Designing a minibinder against arsenate reductase ArsC

What does it take to hold a surface that is greasy in one place and polar in the next? The target is arsenate reductase ArsC, an enzyme that reduces arsenate to arsenite. At the site studied here, the target's F91, P93 and Y98 offer aromatic and greasy surface, while N84, N87 and H100 offer polar groups, and stretches of backbone are open to hydrogen bonds. R97 and K96 add positive charge. A binder has to satisfy all of this at once. The structures and rankings below are computed, not measured, and only experiments could confirm any effect on binding.

Target sequence: MKKKTVLFICTHNSARSQMAEGLVNNIYNDKLKAYSAGTEKTQVKKLAIDAMKEINIDISDQRSKTIEIFKNKKFDYVVTVCDNAKNNCPFFPGAKRYFHASFEDPSEVNGSYKNKLDAFIKTRNKINKWIKKNLMK

The binder is a minibinder of 94 residues, and its strands supply most of the contacts. Each variant below is built on the current lead, which at the outset is the starting design.

Starting binder sequence: MKKFVLEFPEDKISPKELAEKLAKEFSKELNLPIDIVVIQEDSGFILYILKGNGNELFIQFLLNKKEGIIDVIFYLIVDEEIEKKFKKILKKYQ

Here is the predicted structure of the unmutated complex.
Amino acid sequence: MKKKTVLFICTHNSARSQMAEGLVNNIYNDKLKAYSAGTEKTQVKKLAIDAMKEINIDISDQRSKTIEIFKNKKFDYVVTVCDNAKNNCPFFPGAKRYFHASFEDPSEVNGSYKNKLDAFIKTRNKINKWIKKNLMK
Amino acid sequence: MKKFVLEFPEDKISPKELAEKLAKEFSKELNLPIDIVVIQEDSGFILYILKGNGNELFIQFLLNKKEGIIDVIFYLIVDEEIEKKFKKILKKYQ
């Protein structure tokens, strides 16, 4: 059976969109296939990898990439993952349906490693809840 | 793809009312029909896609409730003639 495709985008493709890709492809892979990208190429945050490992999902092989690699591809869903309080919500044309999912950037949390990891886990959980509610109906 | 940004205070106009007003103006002035409308009020997000004759204009409306500002972000995949007309309209708001 053909799965529905979803592209998660944020600015850096280092945390929120990477965790979203991992969640879909490991938890919801019977119905969805996820991709992620950003407007800038960076690196996947170690804290994102560690947050996903906490629920036994390995995203260490995922890579930060720009939306340009998908310029000729169409998706069933495009989900913009950003914080409305930041004027930097990327956009990708080429979807059947568009969603906006506002999450604070956990990379901006300061403090100990534990405090930072907890912020990533909290964001991961919010993203997972959003996916189940909006994409898995 | 070229990007342009405007900001509007929320206290004078709702995001939905602003989006309808601006999208109709740009659609009419550029002769680009409204193709897709996405409204997610709980997320403070509205998107209008205007499309015609190989030209596409995307108008994204984002409500920043903390600051009471509506960000209006335009993305253009248009020919040079449409871009010139767009910039003329945009100046009314700058």

Problem: Binder residue L47, on strand 3, packs against the target's F91 and Y98. What happens with the substitution L to S at position 47?

Solution: The variant ranks worse, and the starting design stays the current lead. The model no longer settles on a trustworthy placement, so no new contacts can be read. A likely reason is that small, polar S offers little to two aromatic rings.

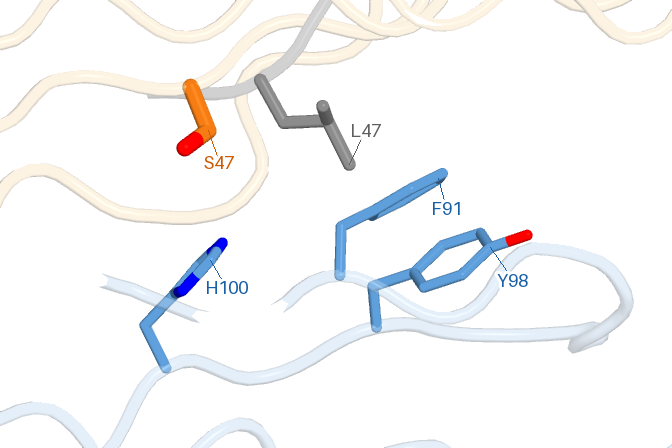
Close-up of L to S at position 47, with the old side chain in gray, the new one in orange and the target's F91, Y98 and H100 in blue. Dashes in these pictures mark polar contacts in a single prediction; the discussion ignores those that don't recur across predictions.

Problem: On strand 2, the side chain of binder residue Q40 hydrogen-bonds to the backbone of the target's H100. Can a greasy side chain of similar size serve here, through Q to L at position 40?

Solution: This one also ranks worse than the current lead, which is unchanged. Again the predicted placement is too uncertain to read. The L side chain cannot hydrogen-bond, which probably leaves the H100 backbone without its partner.

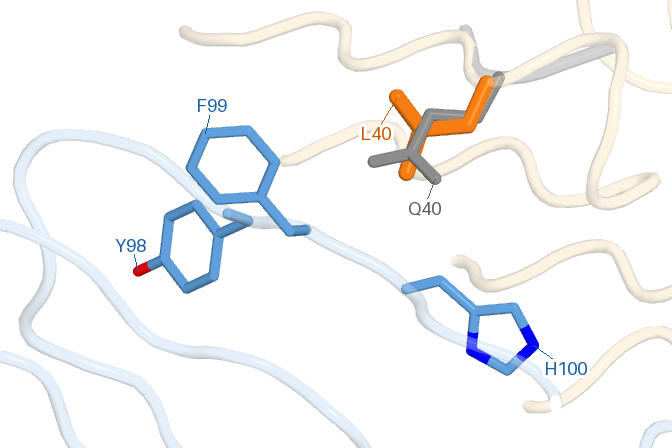
Q to L at position 40, laid onto the earlier design's pose, near the target's Y98, F99 and H100.

Problem: Binder residue D71, on strand 5, comes only marginally close to the target's N87. What does D to Q at position 71 change?

Solution: The variant ranks better and becomes the current lead. Q71 now packs against N87, and binder residue I77 gains contact with the target's P93. The longer, uncharged side chain probably reaches N87 more fully.

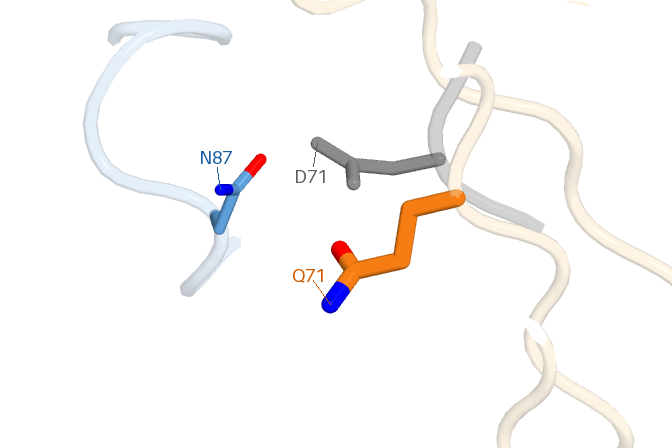
Close-up of D to Q at position 71 beside the target's N87.

Problem: Three substitutions arrive together: M to I at position 1, L to I at position 47 and E to F at position 67. In the current lead, M1 packs on the target's P93, L47 on F91 and Y98, and E67 sits at the edge of N87. Does the interface tolerate them?

Solution: It ranks far worse, so the current lead stands. No reliable placement emerges, and with three changes at once the contacts cannot show which one does the harm.

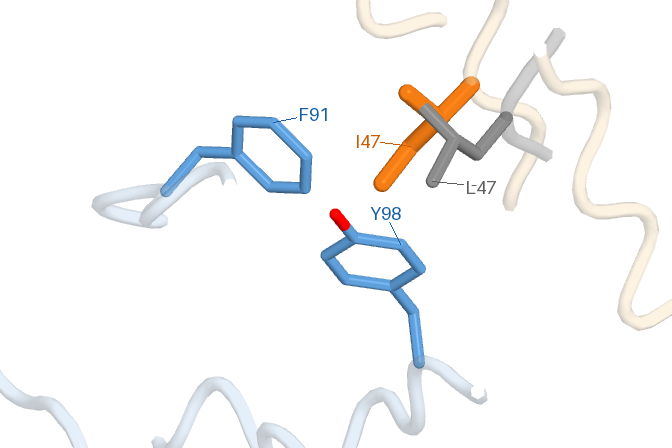
Close-up of L to I at position 47, with the target's F91 and Y98.

Problem: Binder residue Y75, on strand 5, packs against the target's F91, ring to ring. Is that bulk needed, or can a small polar residue replace it, through Y to N at position 75?

Solution: The substitution ranks better, and the variant is the new current lead. N75 only skirts F91, while binder residue Q60 moves into contact with it and Q40 loses its packing on F99. These contacts do not clearly explain the gain.

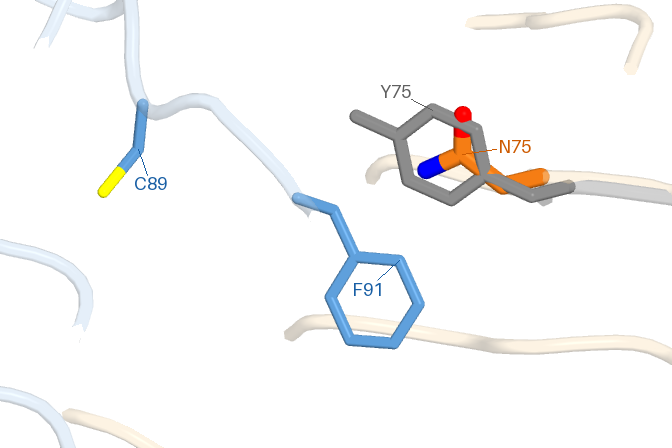
Close-up of Y to N at position 75 near the target's C89 and F91.

Problem: Now Q to G at position 40, L to H at position 47 and I to L at position 77 are combined. Q40 packs on the target's H100 and its side chain bonds to that residue's backbone; L47 packs on F91 and Y98; I77 packs on P93. How much of this survives?

Solution: Against the current lead, which is kept, the variant ranks far worse, and its placement cannot be trusted. G has no side chain to replace the bond made by Q40, which may contribute, though the three effects are not separated.

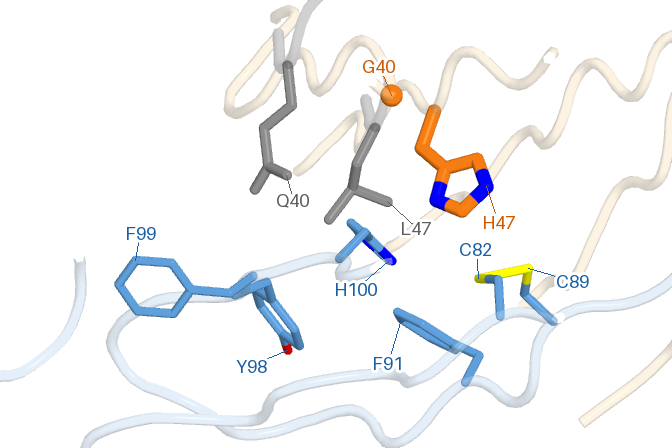
Close-up of L to H at position 47 and Q to G at position 40, with the target's C82, C89, F91, Y98, F99 and H100.

Problem: Binder residue L63, on strand 4, meets the target's N84 through a hydrogen bond from its own backbone. If the side chain is not the contact, does L to K at position 63 matter?

Solution: It does: the variant ranks worse, and the current lead remains. K63 keeps the backbone bond, but the neighboring binder residues S43 and G44 lose theirs to N84. That loss may account for the result.

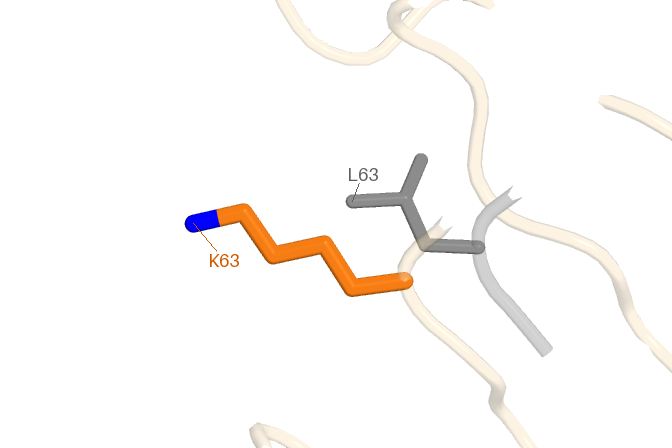
Close-up of L to K at position 63, where no target residue lies close enough to be drawn.

Problem: Consider Q to N at position 40, I to V at position 49 and N to H at position 75, made together. Q40 holds and packs on the target's H100, I49 packs on Y98, and N75 only grazes F91. Do these close relatives and one new ring do as well?

Solution: Together they rank worse, leaving the current lead in place. N40 keeps its bond to the H100 backbone but not its packing, and V49 loses Y98. H75 does pack on F91 and S43 gains a bond to H100, yet G44 loses its bond to N84 and L47 its contact with F91. The shorter side chains at 40 and 49 probably reach less of the target, though no single change can be blamed.

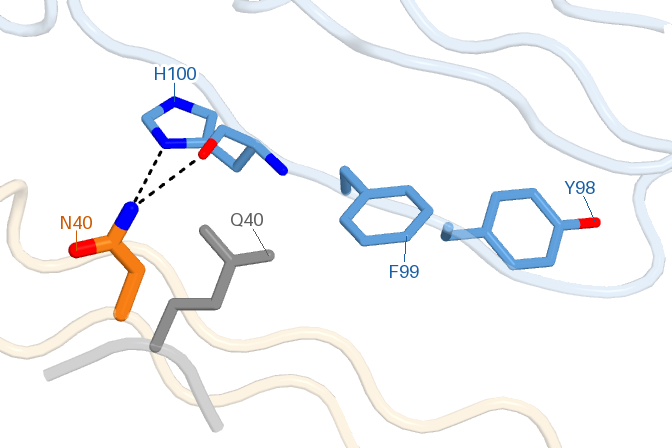
Close-up of Q to N at position 40 near the target's Y98, F99 and H100.

Problem: This variant joins E to M at position 7, Q to E at position 60 and Q to M at position 71. E7 lies at the fringe of the target's N87, Q60 packs on F91, and Q71 packs on N87 while its side chain bonds to the N87 backbone. Can they be exchanged?

Solution: The trio ranks far worse, and the current lead holds. No dependable placement is predicted. M cannot make the hydrogen bond that Q71 makes, a plausible part of the loss, but the other two changes may matter as much.

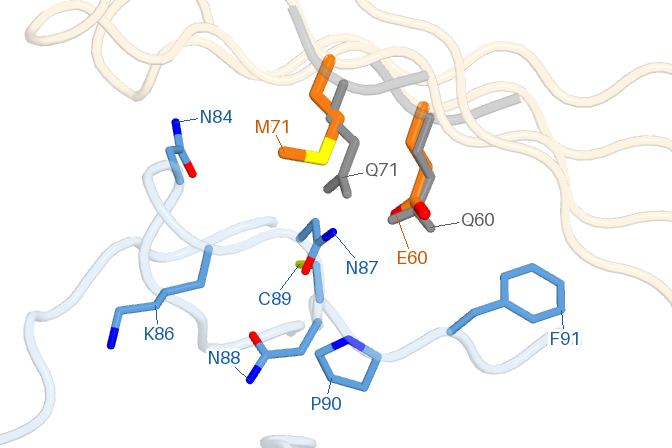
Close-up of Q to M at position 71 and Q to E at position 60, with the target's N84, K86, N87, N88, C89, P90 and F91.

Problem: Larger rings come in with M to W at position 1 and L to Y at position 62, alongside E to K at position 29. M1 packs on the target's P93, L62 on C89, and E29, on helix 1, touches nothing on the target. Does the added aromatic surface find a use?

Solution: The variant ranks better and is now the current lead. W1 packs on both F91 and P93, Y62 on C89 and H100, and K29 still touches nothing. F58 gains Y98 and Q40 trades H100 for F99, while L47 and Q60 lose F91. The bigger rings probably cover more of the target, but the three changes are not tested apart.

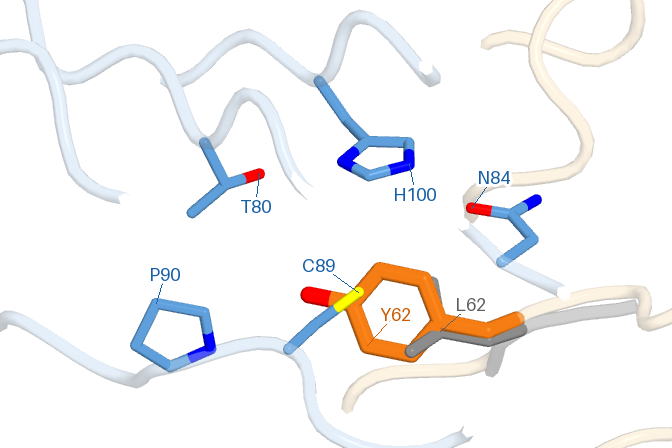
Close-up of L to Y at position 62 with the target's T80, N84, C89, P90 and H100.

Problem: With the lead changed, L to K at position 63 can be asked again. L63 still bonds to the target's N84 through its backbone. Does the new setting make K acceptable?

Solution: No, it ranks far worse, and the current lead is retained. K63 now only grazes N84, G44 loses its backbone bond there too, and F58 loses Y98, though I77 regains P93. A charged side chain in place of a greasy one may disturb this edge of the interface.

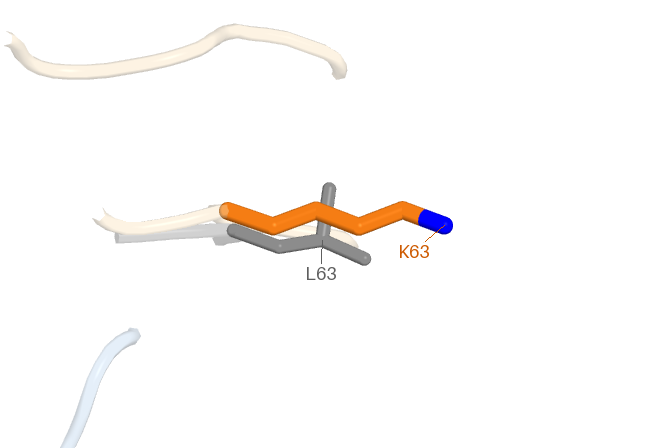
Close-up of L to K at position 63 in the newer lead, with no target residue close enough to be drawn.

Problem: Binder residue V38, on strand 2, sits marginally near the target's Y98, with positively charged R97 next door. What does V to E at position 38 do on its own?

Solution: Here the variant ranks far worse, so V38 stays in the current lead. E38 packs on Y98, but no contact with R97 appears. Elsewhere, G44 loses its bond to N84, and N64 loses its packing on A85 and its side-chain bond to the A85 backbone. Those losses may outweigh the small gain.

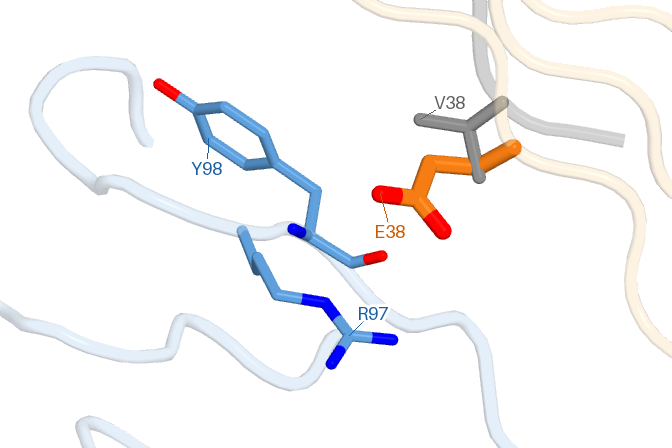
Close-up of V to E at position 38 near the target's R97 and Y98.

Problem: Next come L to I at position 32, F to Y at position 45 and Q to N at position 71. L32 touches no target residue, F45 packs on the target's H100, and Q71 packs on N87 and bonds to its backbone. Are such modest changes harmless?

Solution: As a set they rank worse than the current lead, which stays. The binder shifts on the target. Y45 still packs on H100, but N71 keeps only its packing on N87, and G44 and L63 lose their bonds to N84. Y62 gives up H100 for side-chain bonds to the backbones of K86 and N88. The shorter N may not reach as Q does, though its share is unknown.

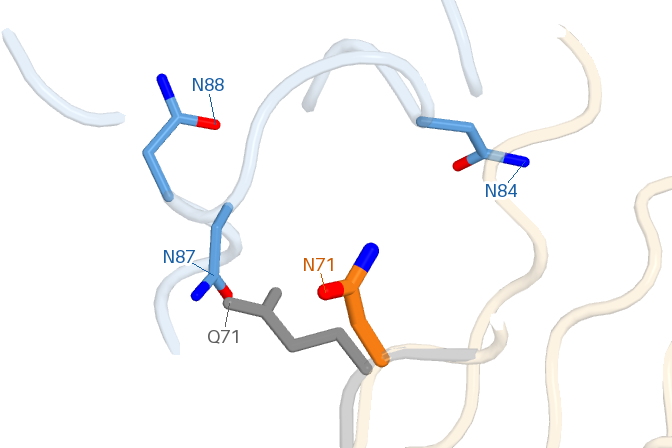
Close-up of Q to N at position 71 with the target's N84, N87 and N88.

Problem: V to P at position 38, F to L at position 58 and N to D at position 75 are made together. V38 grazes the target's Y98, F58 packs on F91, P93 and Y98, and N75 now packs on F91. Can the site do without the ring at 58?

Solution: The combination ranks far worse, and the current lead is untouched. The model gives no placement worth reading. Losing the aromatic ring of F58 is a likely contributor, but the other changes cloud the answer.

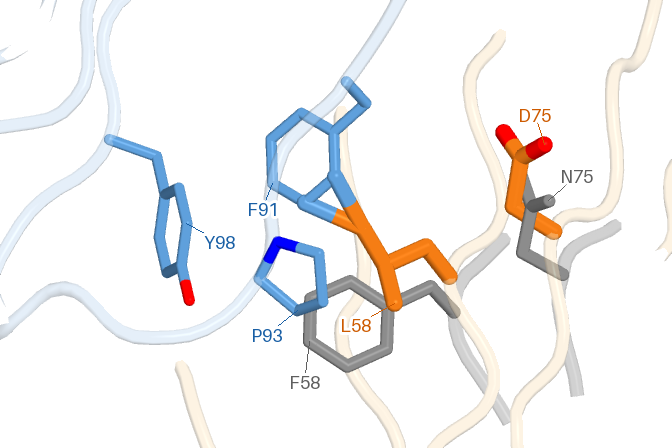
Close-up of F to L at position 58 and N to D at position 75, with the target's F91, P93 and Y98.

Problem: V to E at position 38 returns, now with P to I at position 15 and I to M at position 77. V38 grazes the target's Y98; P15 and I77 touch nothing on the target. Does the company change the outcome?

Solution: This time the variant ranks better and becomes the current lead. E38 forms a salt bridge with R97, packs on R97 and Y98, and bonds through its side chain to the Y98 backbone. I15 and M77 remain clear of the target. Opposite charges plausibly help, yet the same E alone fared badly, so it cannot take the credit by itself.

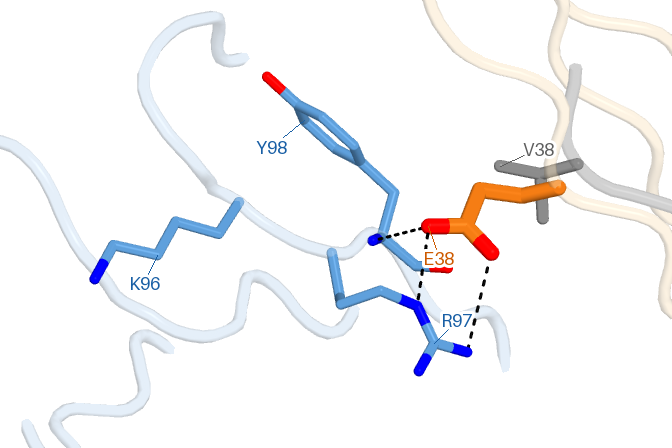
Close-up of V to E at position 38 with the target's K96, R97 and Y98.

Problem: What if the ring moves, with F to N at position 58, Q to W at position 60 and Q to S at position 71? F58 packs on the target's F91, P93 and Y98, Q60 skims P90 and F91, and Q71 packs on N87.

Solution: The variant ranks far worse, and the current lead is kept. W60 does pack on F91 and Y98, but N58 barely reaches P93 and S71 barely reaches N87. S43 loses its contacts with H100, and G44 its bond to N84. Small polar side chains probably cannot replace what F58 and Q71 supply, though the changes are not isolated.

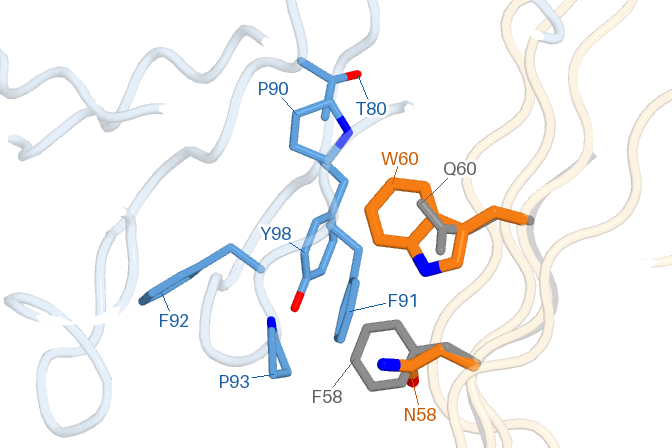
Close-up of F to N at position 58 and Q to W at position 60, with the target's T80, P90, F91, F92, P93 and Y98.

The overall best is therefore the variant with I15, E38 and M77, which also carries W1, K29, Y62, Q71 and N75 from earlier leads. It ranks far better than the starting design, and its predicted interface is confident.

Final binder sequence: WKKFVLEFPEDKISIKELAEKLAKEFSKKLNLPIDIVEIQEDSGFILYILKGNGNELFIQFYLNKKEGIIQVIFNLMVDEEIEKKFKKILKKYQ

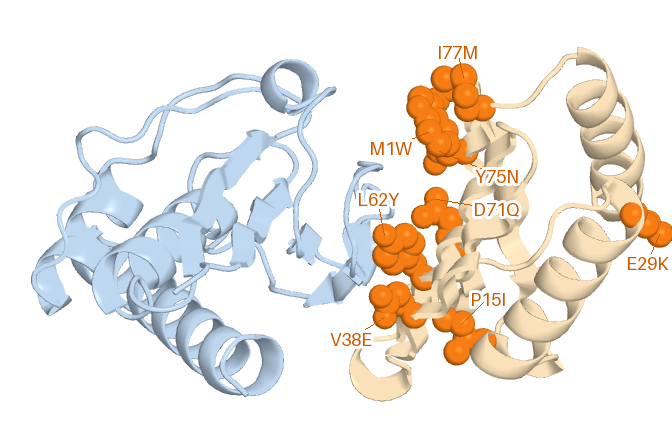
The whole final complex, with the target in pale blue, the binder in pale orange and the side chains that differ from the start as orange spheres.

What does this target want from a binder? Around F91, P93 and Y98, the predictions favor greasy and aromatic side chains: L at 47, F at 58 and, as part of a group, W at 1. S at 47 ranks worse by itself, and other replacements at 47 and 58 fall only in losing combinations. Y at 62, which arrives with W1, reaches C89 and H100.

Along the H100 and N87 backbones, the predictions favor a side chain that is both long and able to hydrogen-bond. Q suits position 40, where L alone ranks worse, and position 71, where Q alone improves on D. Shorter or greasy replacements at 71 appear only in losing groups.

Near N84, L at 63 is worth keeping, since K ranks worse in both settings tried, even though the contact there runs through the backbone. Near R97, a negative charge at 38 can pay, but only in the right company. At 75, N is favored over Y for reasons the contacts leave open, and the groups containing H or D there rank worse. Above all, avoid trading greasy contacts for small polar ones, or hydrogen-bonding side chains for ones that cannot bond.